The target is a CHAD domain-containing protein from Phaeodactylibacter sp.

Target sequence: MPNADYHTERQPTTSWIKELKFYEKEIESCERSLEEIITNIRTTRDLILAEHFQNQFILQRYNLRRLKHQLKWLARGPEEALQILLEEVRYFIRTFKALLQEFDRFMAPFFHLQVLPFLANHPA

Starting binder sequence: DDDDDDDSSSAIVSDMLRRGRFLRKLLEAAKTMPADEARPVLQSLKRIIRNALAMLEALEEDSDDDDDDDDEAISKAIRELKEEVAFAEKLLA

Co-folded model of the target and the binder:
């Protein structure tokens, strides 16, 4: 991994913008995965959950765009305003990671529903 | 890199189209479920698509009447979402 897992409070704004761009790519990947499992959805509960997650990814993308824009504007602005914005960025990242954990939990059964080779070779 | 897409209605239109196309796939998946279980979900999905359509129609109303690339893209997105509402209504019929 090229990035370091260090304290974020010392990072320059360009580093924060790069991290937010990484999360935008994560959202695109999550949306593609969600679209791939739609044909395997068999319950109305899972339909509702799939809609919920897709809606959340649209909202998170909107928030990421807004935060990136504000970071670019405040890169040369007052330090106090920048620090307030960085607390919003940290809160967003914490919330986004929680969403990804719930999404991974929702997605896990769809990756483990493949027919096992043992069942195909030993039907009875 | 596409850093300016959140400053324009193009980003909103693109997100609404993406959402509508995703919701269309959910409508198609609902076709394979028992009708009595699917009906409340189909009604909910139709309402969600109508909400996206209403947002686009509000966006169209706010744009100037002159020729504008945003107006054409908004009009196309409105047409696509109207087709998706009609599809949901057909499934509920």
């Amino acid at each position: 991994m090229p990035n370091a897992d260090y304290h974020t409070e010392r990072q320059p704004t360009t580093s924060w913008i790069k991290e937010l761009k990484f999360y935008e790519k994560e959202i695109e990947s999550c949306e593609r995965s969600l679209e791939e499992i739609i044909t395997n959805i068999r319950t109305t509960r899972d339909l509702i959950l799939a809609e919920h997650f897709q809606n959340q990814f649209i909202l998170q993308r909107y928030n990421l765009r807004r935060l990136k824009h504000q970071l670019k504007w405040l890169a040369r602005g007052p330090e106090e305003a920048l620090q307030i914005l960085l607390e919003e960025v940290r809160y967003f990242i914490r919330t986004f990671k929680a969403l990804l954990q719930e999404f991974d939990r929702f997605m896990a059964p769809f990756f483990h529903l493949q027919v096992l080779p043992f069942l195909a070779n030993h039907p009875a | 890199d596409d850093d300016d897409d959140d400053d324009s209605s193009s980003a909103i239109v693109s997100d609404m189209l993406r959402r509508g196309r995703f919701l269309r796939k959910l409508l198609e998946a609902a076709k394979t479920m028992p009708a009595d279980e699917a009906r409340p979900v189909l009604q909910s999905l139709k309402r969600i698509i109508r909400n996206a359509l209403a947002m686009l129609e509000a966006l169209e109303e706010d744009s100037d009447d002159d020729d504008d690339d945003d107006d054409e893209a908004i009009s196309k997105a409105i047409r696509e979402l109207k087709e998706e509402v009609a599809f949901a209504e057909k499934l509920l019929a």

All structures and binding changes described here are computational predictions, not laboratory measurements.

For K25I+E37Q, the model expects binding to fall sharply. In the starting design, binder Lys25 forms a salt bridge with target Glu35 and rests against Ile38, while binder Glu37 only grazes target Thr44. The variant cannot be placed reliably on the target, so its contacts are unknown and neither mutation can be singled out. The starting design remains the running best.

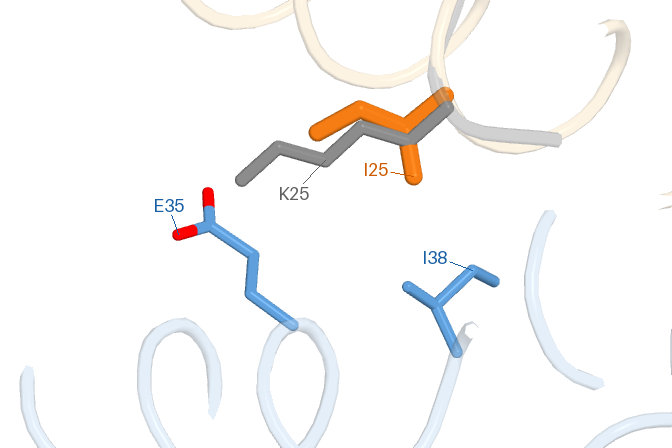
K25I near target Glu35 and Ile38, with the old side chain in gray, the new one in orange and target residues in blue. These views use one predicted model apiece and draw its polar contacts as dashes; some don't hold up in repeat predictions, and the text doesn't count them.

The modeled complex suggests that R19N+V41N, versus the running best, greatly loosens binding. Binder Arg19, in the first helix, pairs with target Glu51, hydrogen-bonds to Gln54 and lies against Asn55. Binder Val41, in the second helix, sits on target Thr44, Leu47 and Ile48. No dependable pose emerges. Asparagine probably lacks the reach and charge needed at 19, and may be too polar for the patch under 41.

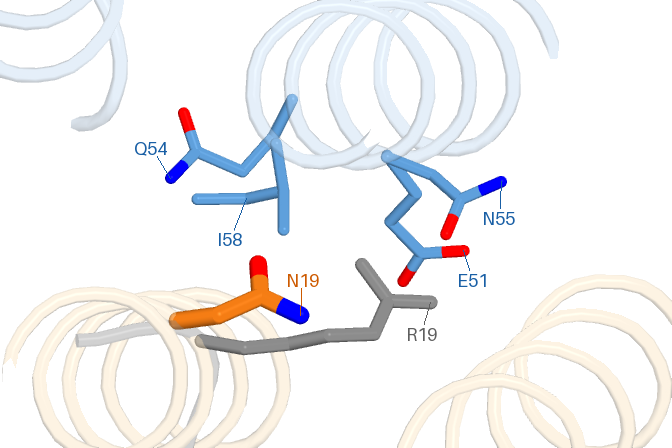
R19N with target Glu51, Gln54, Asn55 and Ile58.

Note on D6A+L26Q: predicted binding goes far down. Binder Asp6, in the acidic N-terminal tail, touches target Arg65, and binder Leu26 nestles against target Ile38, Leu47 and Glu51. The variant's position on the target is uncertain. Burying a polar amide between two hydrophobic side chains is a plausible cost, though the loss of Asp6 may contribute.

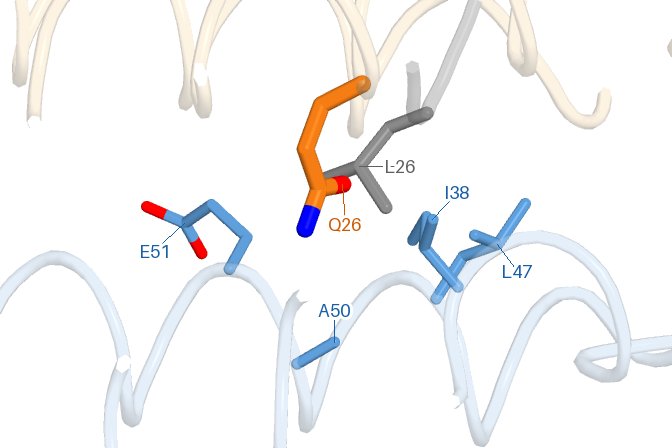
L26Q with target Ile38, Leu47, Ala50 and Glu51.

For R19K+M33F, the model expects binding to fall. Binder Lys19 keeps the salt bridge to target Glu51, hydrogen-bonds to Asn55 and touches Ile58, but lacks arginine's hydrogen bond to Gln54. In the binder's loop, Phe33 meets the same target residues as Met33 did: Ile41, Arg42, Thr43, Thr44 and Leu47. Charge alone may not replace arginine's branched hydrogen-bonding group, or the rigid ring may fit less well than methionine.

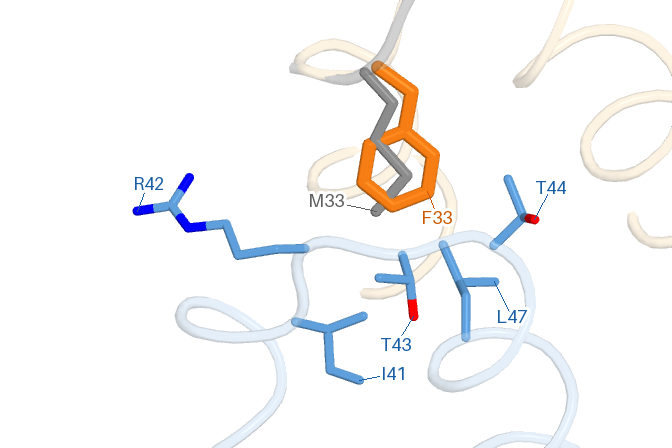
M33F with target Ile41, Arg42, Thr43, Thr44 and Leu47.

The modeled complex suggests that R18Y+A30Y loosens binding considerably. Binder Arg18 lies near the like-charged target Arg61, and binder Ala30 just brushes target Leu47. Although the variant removes that possible repulsion, it has no trustworthy pose. A bulky ring may not fit where alanine sat, but the old contacts do not settle the cause.

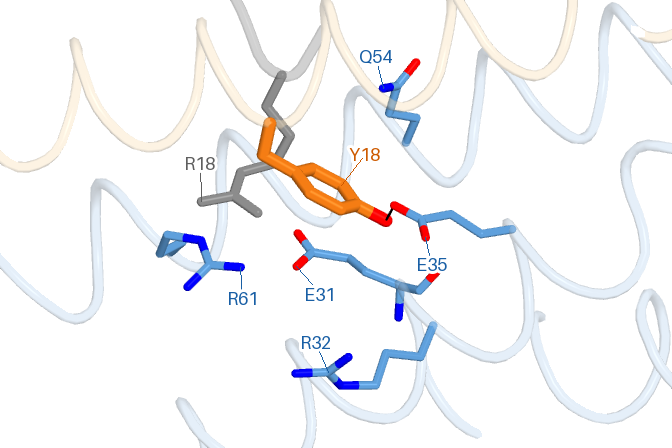
R18Y with target Glu31, Arg32, Glu35, Gln54 and Arg61.

Note on D3E+L23Y: predicted binding drops steeply. Binder Asp3 forms a salt bridge with target Lys72, whereas Glu3 finds no lasting partner. Binder Leu23 skims target Glu51, and Tyr23 skims Ile58 instead. Some contacts appear elsewhere, including a hydrogen bond from binder Ser44 to target Glu51, but binder Arg19 loses its hold on target Glu51, Gln54 and Asn55. That indirect loss may matter more than either local change.

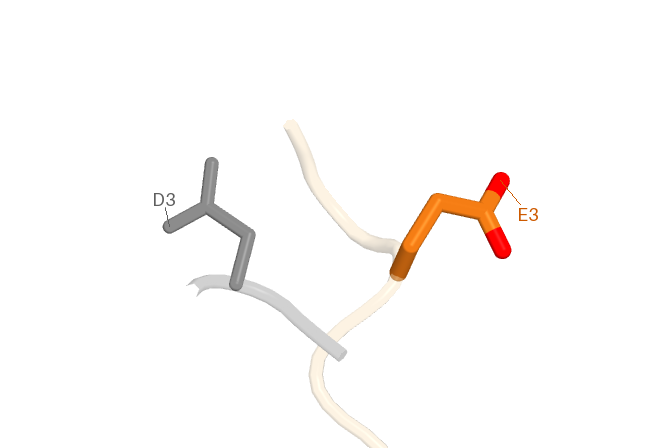
D3E, with the old binder laid onto the new pose and no target residue close enough to draw.

For R18Q+L26N, the model expects a large fall in binding. Glutamine removes the binder charge near target Arg61, and asparagine replaces the leucine lying on target Ile38, Leu47 and Glu51. The model cannot settle on a pose. As with L26Q, a polar side chain in this largely hydrophobic spot is a likely problem, although Arg18 may also be more useful than its neighboring charge suggests.

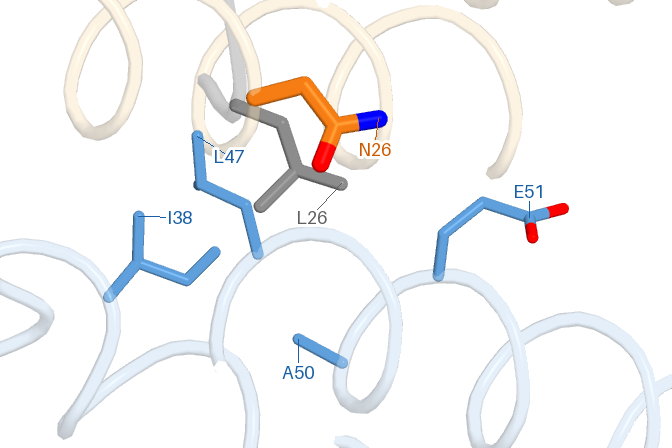
L26N, with the variant laid onto the earlier design's pose, beside target Ile38, Leu47, Ala50 and Glu51.

The modeled complex suggests that K25A+M33Q greatly weakens binding. Alanine at binder position 25 cannot pair with target Glu35 and offers Ile38 little surface. Glutamine at 33 is close to methionine in size, but brings a polar tip to the target stretch from Ile41 to Thr44 and to Leu47. With no reliable pose to inspect, lost hydrophobic packing at either site is only a possible explanation.

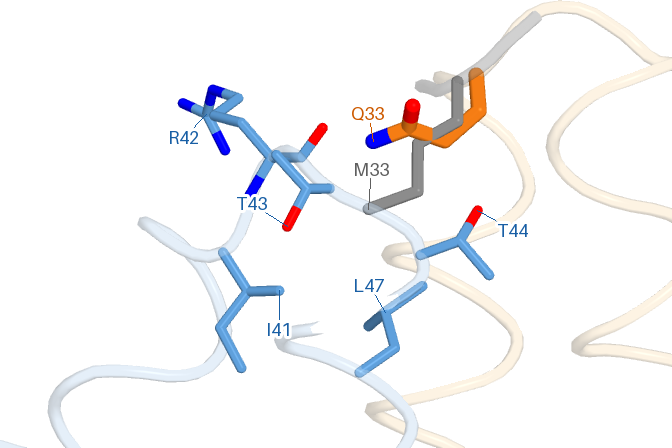
M33Q with target Ile41, Arg42, Thr43, Thr44 and Leu47.

Note on D1T+F22L: predicted binding goes down a long way. Binder Asp1 pairs with target Lys21, while binder Phe22 spreads across target Leu34, Glu35, Ile38, Ala50 and Gln54. The variant's docking is uncertain. Leucine is still hydrophobic, but may be too small to fill the ring's place, and the lost terminal salt bridge could add to the cost. The starting design is still the running best.

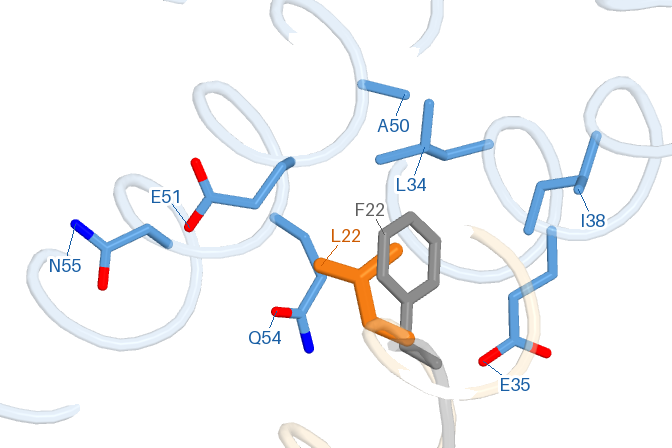
F22L, with the variant laid onto the earlier design's pose, beside target Leu34, Glu35, Ile38, Ala50, Glu51, Gln54 and Asn55.

For V41A+S44H, the model expects binding to rise. Binder Ala41 keeps valine's contacts with target Thr44 and Leu47 but gives up Ile48. Binder His44, replacing a serine with no stable contact, covers target Ile48 and hydrogen-bonds to Glu51. Binder Glu37 also gains contact with target Thr43 and a backbone hydrogen bond to Thr44, and binder Met16 reaches target Ile58, while binder Met33 leaves target Thr44. The smaller and larger side chains may complement each other, though neither is tested alone. Both mutations are carried into the new running best.

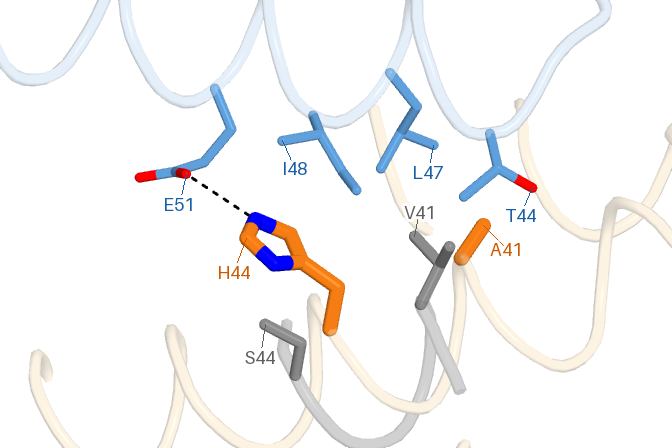
V41A+S44H with target Thr44, Leu47, Ile48 and Glu51.

The modeled complex suggests that L45F+I48F, versus the new running best, loosens binding sharply. Binder Leu45 rests on target Leu47, and Phe45 adds Glu51. Binder Ile48 rests on target Glu51, and Phe48 adds Asn55. Meanwhile, binder Arg19 loses its hydrogen bond to target Gln54 and trades packing against Asn55 for a hydrogen bond, and binder Met16 leaves target Ile58. The rings touch more of the target but may crowd the polar network around Arg19.

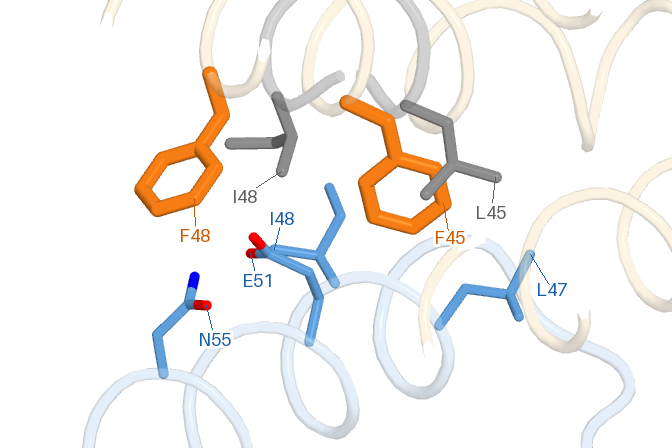
L45F+I48F with target Leu47, Ile48, Glu51 and Asn55.

Note on K25I+L26M: predicted binding stays about where it was. Binder Ile25 loses the salt bridge but still lies against target Glu35 and Ile38. Binder Met26 keeps target Ile38 and Glu51 and exchanges Leu47 for Ala50. Nearby, binder Phe22 trades target Ala50 for Glu31, and binder Ala29 reaches target Ile38. The salt bridge thus seems dispensable in this setting, and methionine appears to preserve the hydrophobic packing that the amides could not offer. Neither mutation is kept.

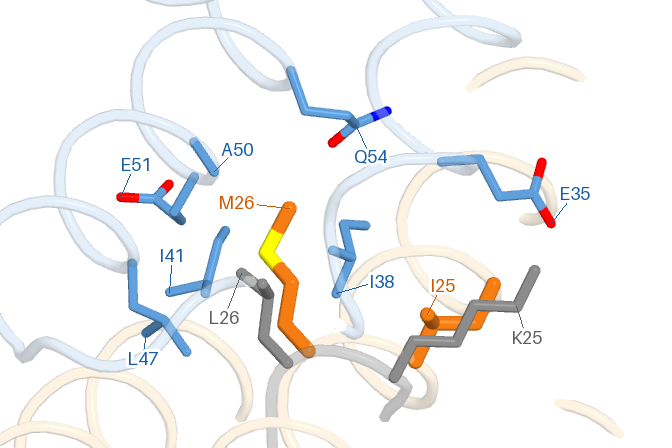
K25I+L26M with target Glu35, Ile38, Ile41, Leu47, Ala50, Glu51 and Gln54.

For D2S+I48A, the model expects binding to hold roughly steady. In the running best, binder Asp2 pairs with target Lys21, and serine gives that up. Binder Ala48 still touches target Glu51, as isoleucine did, and binder His44 now leans on Glu51 too. Among other shifts, binder Arg18 loses a salt bridge to target Glu31. Neither this tail charge nor bulk at 48 looks essential, and the running best is unchanged.

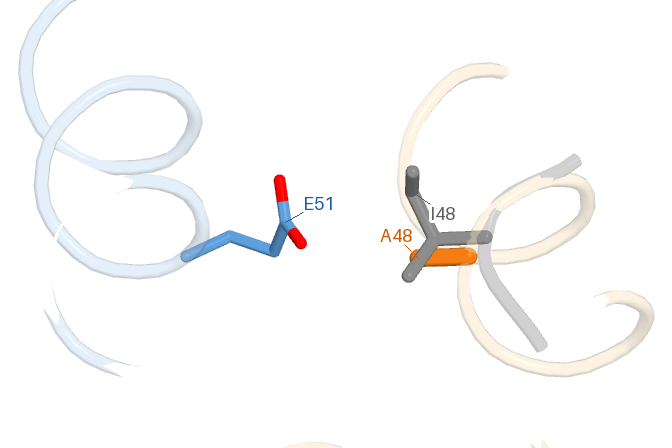
I48A with target Glu51.

The modeled complex suggests that M16H+A30S tightens binding. Binder Met16 lies on target Ile58, whereas His16 has no persistent target contact. Binder Ser30 brushes target Leu47 as lightly as alanine did. These contacts do not explain the gain, and it cannot be assigned to either mutation. Both are carried forward, making this variant the running best.

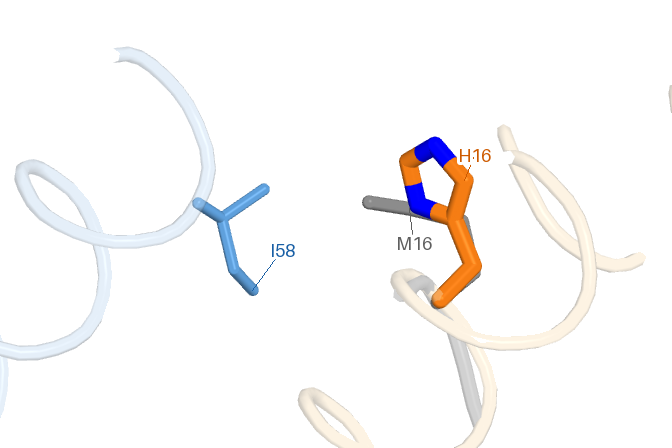
M16H with target Ile58.

Note on S8I+I12N: predicted binding stays essentially put. Both positions lie early in the binder's first helix, and neither holds a consistent target contact before or after. That probably explains why swapping polar and hydrophobic character here matters so little. The mutations are not kept.

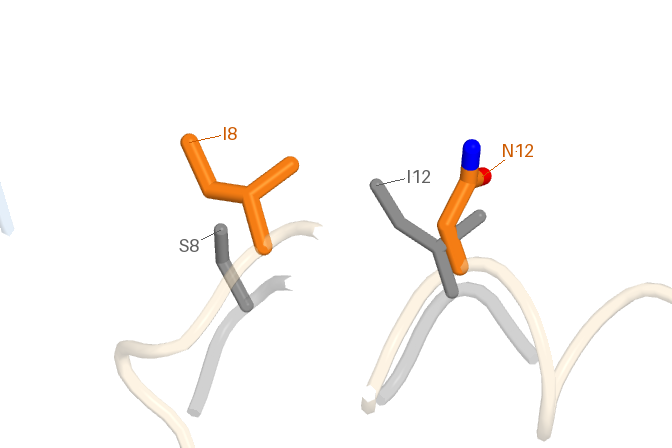
S8I+I12N, with no target residue close enough to draw.

For R19Q+E37R, the model expects binding to fall. Binder Arg19 engages both the side chain and backbone of target Glu51, along with Gln54, Asn55 and Ile58, but Gln19 retains only Ile58. Binder Arg37 keeps the backbone hydrogen bond to target Thr44 and gains one to the backbone of Arg42, but loses glutamate's other bonds to Thr44 and its contact with Thr43. Binder Ala41 also slips off target Thr44. Thinner hydrogen bonding at both sites is the likely cost, and neither mutation is kept.

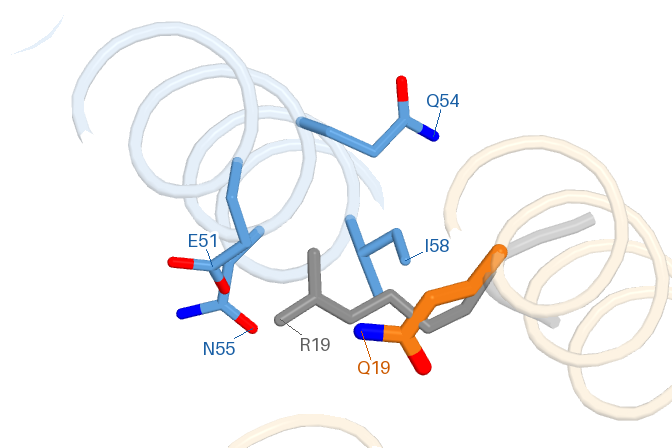
R19Q with target Glu51, Gln54, Asn55 and Ile58.

The best design overall is the starting binder with M16H+A30S+V41A+S44H. It is predicted to bind better than the start, and its modeled interface is confident.

Final binder sequence: DDDDDDDSSSAIVSDHLRRGRFLRKLLEASKTMPADEARPALQHLKRIIRNALAMLEALEEDSDDDDDDDDEAISKAIRELKEEVAFAEKLLA

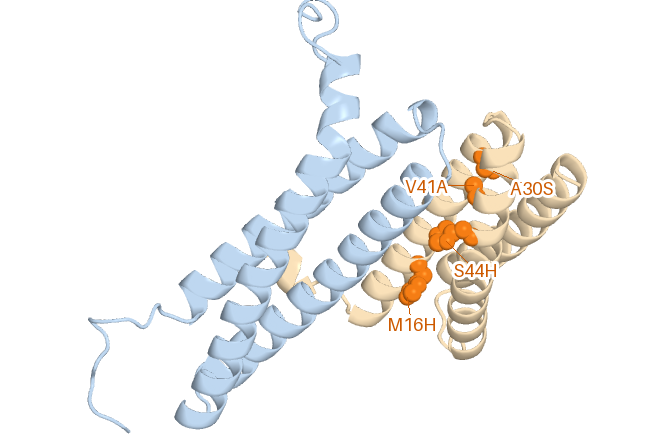
The whole final complex, with the target in pale blue, the binder in pale orange and the side chains that differ from the start as orange spheres.

The predictions favor a binder that covers the target's hydrophobic surface at Leu34, Ile38, Leu47 and Ile48 while hydrogen-bonding around Glu51. Because every variant carries two mutations, the preferences at single positions are inferences. On the binder's first helix, they point to an aromatic ring at 22, leucine or methionine at 26, and arginine at 19 to link target Glu51 and Gln54. Every variant that replaces Arg19 or breaks its bond to Gln54 is predicted to bind less well.

On the binder's loop and second helix, the predictions favor keeping Met33 and Glu37 against target Arg42 to Thr44, and pairing a small Ala41 with a His44 that reaches target Ile48 and Glu51. Binder His16 and Ser30 are favored together, for reasons the contacts leave open. Salt bridges line the edges, including binder Asp15 with target Arg61 and Arg65 and binder Arg18 with target Glu31, but individual bridges at binder positions 2, 18 and 25 can be lost in variants with little predicted change. The changes to avoid in the binder are polar amides at 26, 33 or 41, a smaller side chain at 22, and added aromatic bulk at 23, 30 or the 45 and 48 pair.